Changes to a nanobody against a Flavobacteriales GOLD domain-containing protein

The target was a GOLD domain-containing protein from Flavobacteriales, with this sequence: MTTLLSCSLDEPDRYNFYVLPVESYTMPSTFKVGASHKIELKYQRPTVCYNYGGVYYVYGTGADSFTRTIGINANTKVGEVCTEELPPLSDASFNFVPQETGNYKFKFYKGKGPDPDDATKEIDIFEEVAVVVTQ

The starting nanobody, numbered sequentially along its chain, was: EVQLQESGGGLVQAGGSLRLSCAASGSISSSNPMGWYRQAPGKQREVVAVIFGDGSTFYVDSVKGRFTISRDNAKNTVYLQMNSLKPEDTAVYYCNVRLGFSPTDTEWGKGTLVTVSS

Modelled complex:
Amino acid sequence: MTTLLSCSLDEPDRYNFYVLPVESYTMPSTFKVGASHKIELKYQRPTVCYNYGGVYYVYGTGADSFTRTIGINANTKVGEVCTEELPPLSDASFNFVPQETGNYKFKFYKGKGPDPDDATKEIDIFEEVAVVVTQ
Amino acid sequence: EVQLQESGGGLVQAGGSLRLSCAASGSISSSNPMGWYRQAPGKQREVVAVIFGDGSTFYVDSVKGRFTISRDNAKNTVYLQMNSLKPEDTAVYYCNVRLGFSPTDTEWGKGTLVTVSS
Repeated sequence: MTTLLSCSLDEPDRYNFYVLPVESYTMPSTFKVGASHKIELKYQRPTVCYNYGGVYYVYGTGADSFTRTIGINANTKVGEVCTEELPPLSDASFNFVPQETGNYKFKFYKGKGPDPDDATKEIDIFEEVAVVVTQ
Repeated sequence: EVQLQESGGGLVQAGGSLRLSCAASGSISSSNPMGWYRQAPGKQREVVAVIFGDGSTFYVDSVKGRFTISRDNAKNTVYLQMNSLKPEDTAVYYCNVRLGFSPTDTEWGKGTLVTVSS
């Protein structure tokens, strides 16, 4: 009977993963094909126990190949005791290196909100920003 | 429709190494986050490692320094190099890919068994 309780304590290796909204962004005024462009982000961690996991940066396929969806990956450790104190806004950034000229669309994740077509549902809300890439 | 196929599992002695592969097919890009999870008998499924579209990684503390996640973007294939294996690493290893923001926007492979003998 001496070892069964220690097996249940292995749960500290479990994590919950989240995509946090982008509070604000800063980007350059011009975009050139082949060049690296730094996009700076601010985001709000709900508590100090939210660990930054990189920028969620996903591009589509086909008709959506010029669309970039942006959010903040984060995780919390299951079972960690954490205060509810709201930390200051945090910084993140990513680099945008377009390989083609054209009209790109950045979709910055803004959190959940009501579905305009069905008020009983929540959907993911995005701020869409046009990005024109030239030679 | 996205499908995931793991390979590379098997029996290995403690201290040994294995390399797992997970090939993704269907409508995904190299920017979709992909990860490895494992489930040992009698335990809940746990994260092992995640690789994000920008190449950044996450590792659970118990595997840091021993396991390495990597991705071949041309093949939409993610790898888990497992070194210095221990009997407690024995589990079914699952690959996944995140396709969106809801928990249900995750596709999972069927898993590959890794057994580490003492």

All structures and effects on binding described here came from computed predictions, not from laboratory measurements.

1. Predicted affinity for the target fell sharply after F101Y, a change in the nanobody's CDR3. The original phenylalanine lay against the target's V19, Y56, T69, Y109, D124 and F126, a largely hydrophobic and aromatic patch. With tyrosine, the nanobody could not be placed reliably. Tyrosine adds only a hydroxyl, so perhaps the patch had no room or hydrogen-bonding partner for it. We kept the starting design as the parent sequence, the one on which the next step was built.

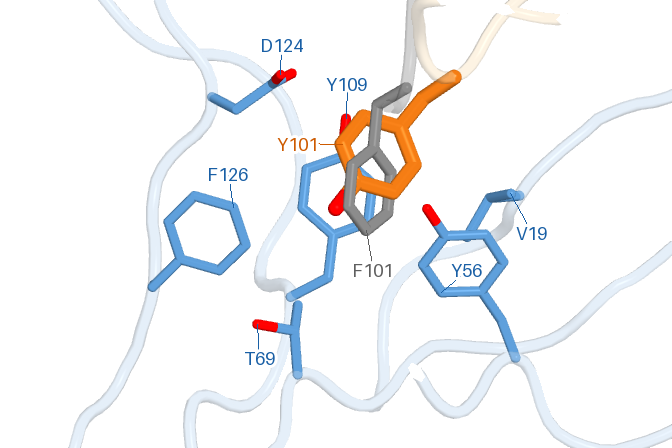
F101Y is shown beside target residues V19, Y56, T69, Y109, D124 and F126, with the old side chain in gray, the new one in orange and the target's residues in blue. Throughout, dashed lines are the polar contacts of just the one model drawn; a bond that most other predictions lack is treated as absent in the text.

2. When L99I was introduced in CDR3, the modelled complex was much tighter. The leucine had only grazed the target's Y56, and the isoleucine made no consistent contact at all. The gains came nearby, where the nanobody's R98 settled against Y56 and its S102 formed a hydrogen bond to the target's K112. Isoleucine branches close to the backbone and restricts it, so it may have held the loop in a more suitable shape. L99I joined the parent sequence.

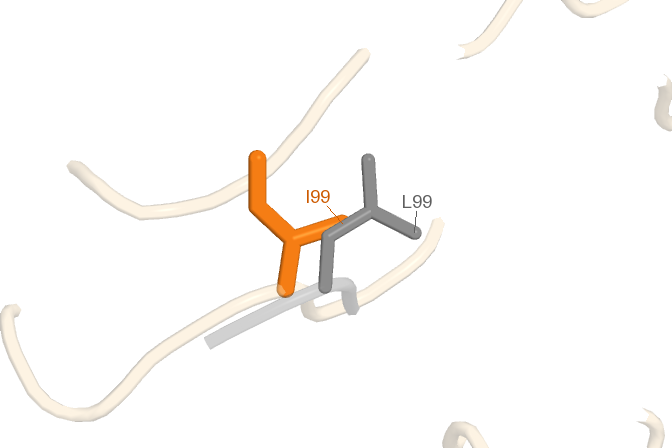
L99I is shown with no target residue near enough to be drawn.

3. With I28M in CDR1 and S102R in CDR3, the predicted complex seemed more loosely bound. Methionine, like the isoleucine before it, only brushed the target's T61. At position 102, the hydrogen bond to the target's K112 gave way to a positive charge beside that positive lysine, and the nanobody's F101 lost contact with the target's D124. Repulsion was a plausible cause, although this step could not separate the two changes. Neither was kept.

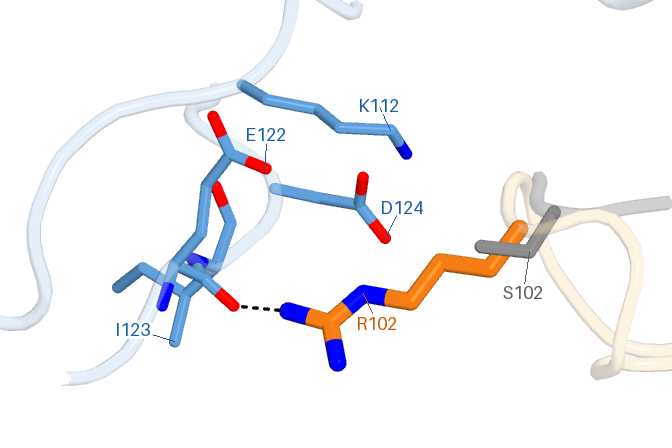
S102R is shown with target residues K112, E122, I123 and D124.

4. Upon F101G, the complex was predicted to form far less readily. Glycine removed the whole ring that had rested among the target's V19, Y56, Y109 and F126, and no dependable binding arrangement emerged. The change probably left that greasy patch uncovered, and may also have made CDR3 too flexible. The parent sequence stayed as it was.

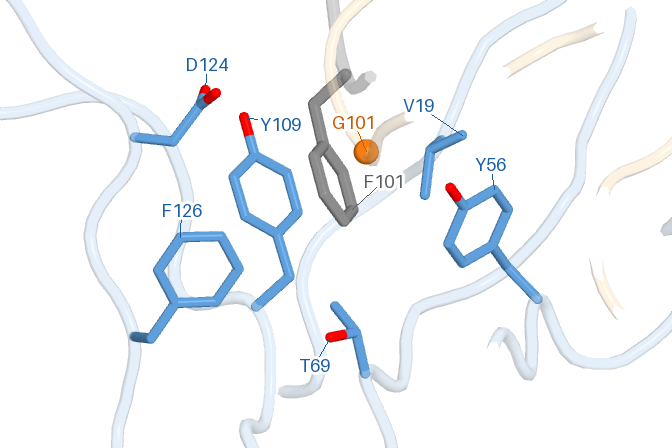
F101G is shown laid onto the earlier design's pose, with target residues V19, Y56, T69, Y109, D124 and F126.

5. Computed affinity improved after S56N in CDR2 and F101L in CDR3. The nanobody's S56 had been at the fringe of the target's G53, and asparagine had no lasting contact. Leucine retained the phenylalanine's partners on the target except T69, while the nanobody's R98 came away from the target's Y56. Evidently the patch did not require an aromatic ring, but the contacts did not explain the gain, and neither change could be credited alone. Both entered the parent sequence.

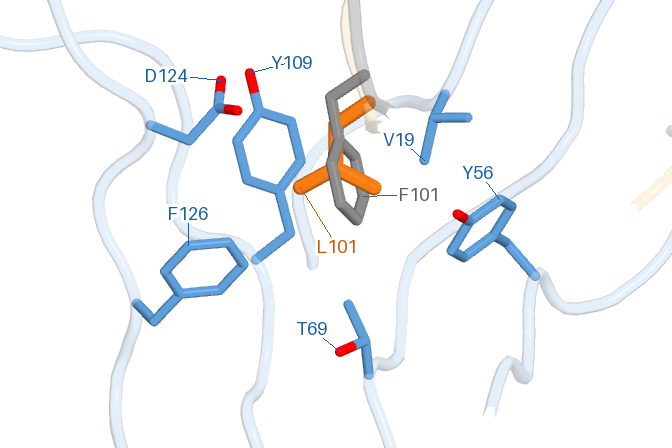
F101L is shown with target residues V19, Y56, T69, Y109, D124 and F126.

6. When N32D in CDR1 and F58W in CDR2 were introduced, the predicted complex was much weaker. The nanobody's N32 had lightly touched the target's V58 and Y59, and its F58 had lain against Y15 and F17 on a target strand. The variant had no trustworthy placement. Tryptophan might have been too bulky for that aromatic pair, or the new negative charge might have been unwelcome; we could not tell which. Both changes were dropped.

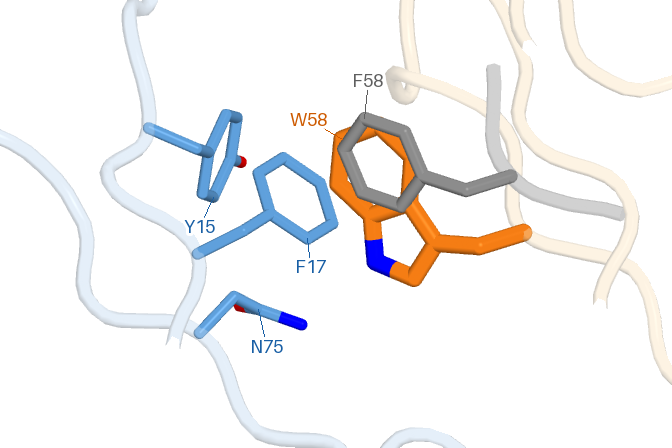
F58W is shown with target residues Y15, F17 and N75.

7. With L101S, the modelled complex seemed far more loosely bound. Serine still reached the target's V19 and Y109 and made a hydrogen bond to D124, but it gave up leucine's contacts with Y56 and F126. The nanobody's framework Q44 also stopped resting against the target's R14. A new hydrogen bond was apparently poor compensation for lost nonpolar surface, which fitted the earlier result with glycine. Leucine stayed in the parent sequence.

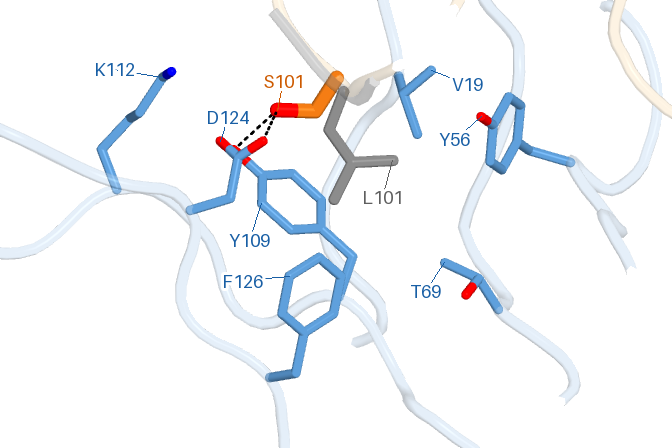
L101S is shown with target residues V19, Y56, T69, Y109, K112, D124 and F126.

8. Upon F58M in CDR2, the complex was expected to form much less readily. Phenylalanine had spanned the target's Y15 and F17, whereas methionine reached only Y15. A new contact between the nanobody's F52 and the target's G53 did not make up the difference. Methionine is hydrophobic too, so this site probably needed the flat, rigid shape of the phenyl ring. We kept F58.

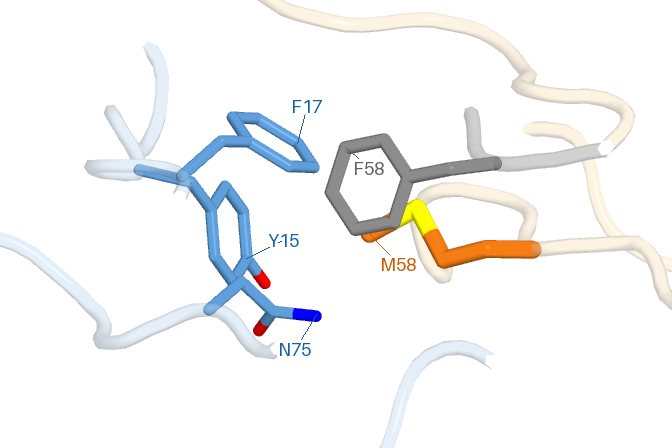
F58M is shown with target residues Y15, F17 and N75.

9. Predicted affinity was greatly reduced after G100W in CDR3. The glycine had made only glancing contact with the target's Y56, and with tryptophan the position of the nanobody became uncertain. A large side chain may have collided with the target, or the loop may have needed backbone angles that glycine adopts most easily. The change was discarded.

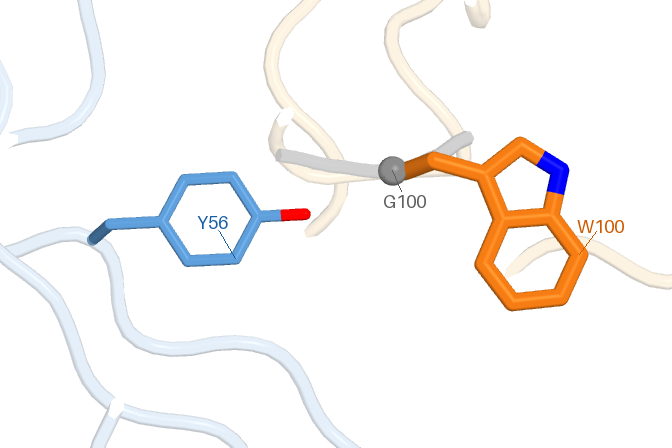
G100W is shown with target residue Y56.

10. When S31Y and N32W were introduced together in CDR1, the computed complex was weaker. The nanobody's S31 had sat against the target's V58 and Y59 and hydrogen-bonded to the Y59 backbone. Tyrosine kept the packing and bonded to Y59, though no longer to its backbone, and tryptophan turned a faint contact with V58 into a firm one. However, the nanobody's S29 lost both its packing and its hydrogen bond with Y59, and its P33 left the target's Y56. The two large rings together seemed to displace their neighbors, and neither was carried forward.

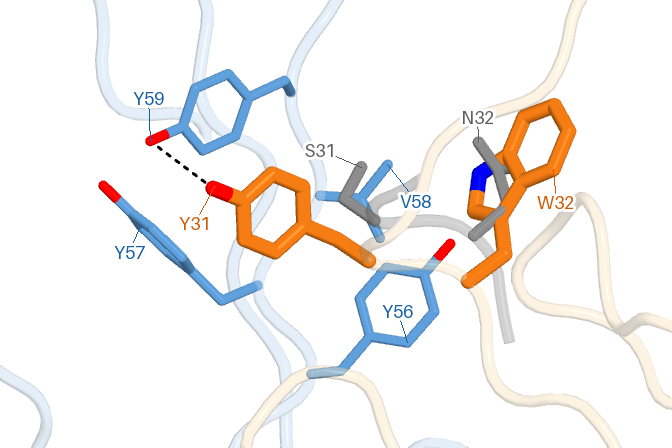
S31Y and N32W are shown with target residues Y56, Y57, V58 and Y59.

11. With S102E in CDR3, the predicted complex seemed about as tightly bound. In the parent sequence at this point, serine only skimmed the target's K112. Glutamate formed a salt bridge with that lysine but also came close to the target's negative D124. Attraction and repulsion may have roughly cancelled, since a charge of either sign at this position had a like-charged neighbor. We retained the serine.

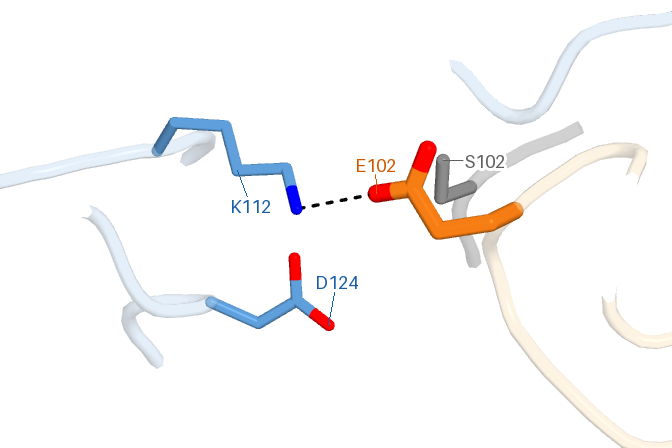
S102E is shown with target residues K112 and D124.

12. Upon S30N in CDR1, the modelled complex formed about as readily as before. Serine had made a hydrogen bond to the target's Y59, and asparagine did the same. Either small polar side chain appeared to serve, and the parent sequence was left unchanged.

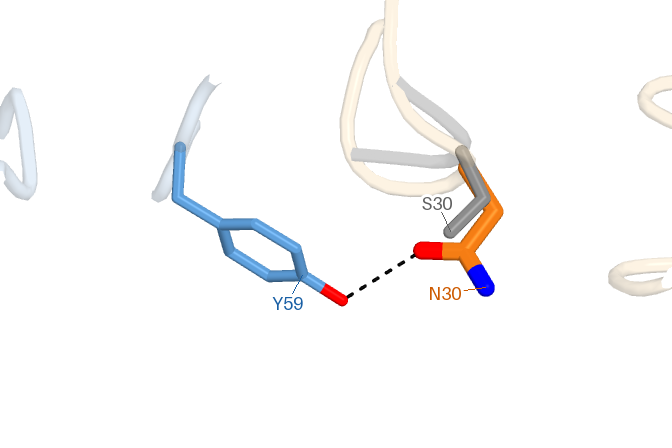
S30N is shown with target residue Y59.

13. Expected affinity improved after L101P in CDR3. Proline stayed against the target's V19, Y109 and F126, while giving up leucine's contacts with Y56 and D124. The backbone of the nanobody's G100 now hydrogen-bonded to Y56, and, in the framework, the backbones of its D61 and S62 bonded to the target's D13. Proline is nonpolar and rigid, so it may have covered the heart of the patch while fixing the loop in a favorable shape. L101P was added to the parent sequence.

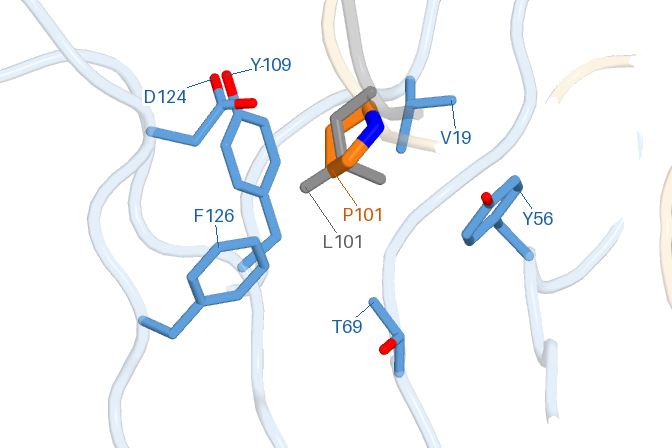
L101P is shown with target residues V19, Y56, T69, Y109, D124 and F126.

14. When S31V was introduced in CDR1, the predicted complex was weaker. Valine still lay against the target's V58 and Y59, but the hydrogen bond to the Y59 backbone disappeared, and the nanobody's S29 shifted its packing from Y59 to the target's G60. The earlier tyrosine variant had also lacked that bond, suggesting that a short side chain with a hydroxyl helped anchor CDR1. We kept S31.

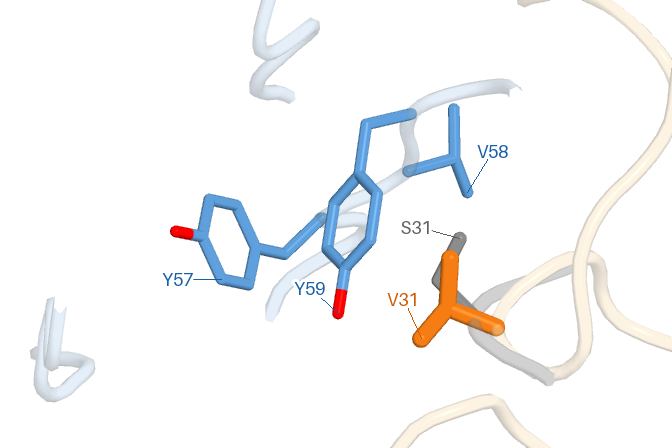
S31V is shown with target residues Y57, V58 and Y59.

15. With I28V in CDR1, the computed complex seemed about as tightly bound. Both side chains made only marginal contact with T61 in a target loop, so removing one methyl group presumably cost little. The change was not adopted.

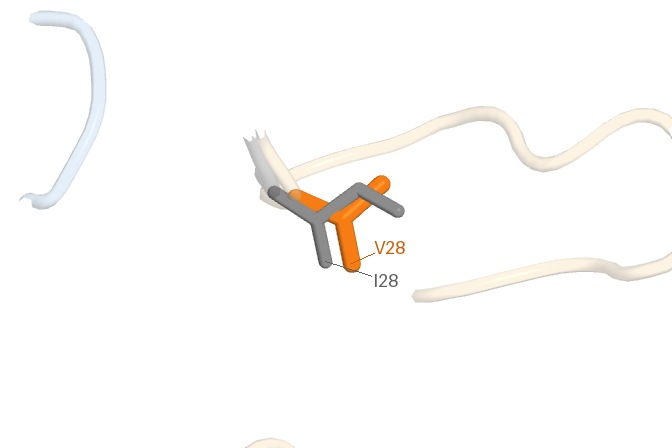
I28V is shown with no target residue close enough to be drawn.

The best design overall carried S56N, L99I and F101P, the last reached by way of leucine. It was predicted to bind far better than the starting nanobody, with a confidently modelled interface, and its sequence was: EVQLQESGGGLVQAGGSLRLSCAASGSISSSNPMGWYRQAPGKQREVVAVIFGDGNTFYVDSVKGRFTISRDNAKNTVYLQMNSLKPEDTAVYYCNVRIGPSPTDTEWGKGTLVTVSS

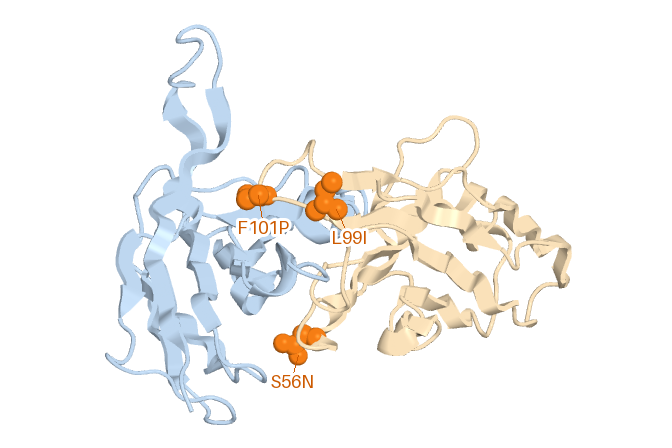
The whole final complex is shown with the target in pale blue, the binder in pale orange and the side chains that differ from the start as orange spheres.

Taken together, the predictions favored a compact nonpolar side chain at nanobody position 101, best of all proline, against the target's V19, Y109 and F126. Beside it they favored glycine at 100, whose backbone bonded to the target's Y56, and isoleucine at 99, which probably acted through loop shape. Serine sufficed at 102, where it finally bonded to both K112 and D124 on the target.

The target's Y15 and F17 were best met by phenylalanine at nanobody position 58, supported by the nanobody's V47, V50, F52 and V60, none of which was varied. In CDR1, the predictions favored serine at 31, bonding alongside S29 to the backbone of the target's Y59, while positions 28 and 30 tolerated conservative changes. They disfavored glycine, serine or tyrosine at 101, tryptophan at 100, methionine at 58 and valine at 31. Less certainly, because these came in paired changes, they also argued against arginine at 102, tryptophan at 58, aspartate at 32 and large rings at 31 and 32.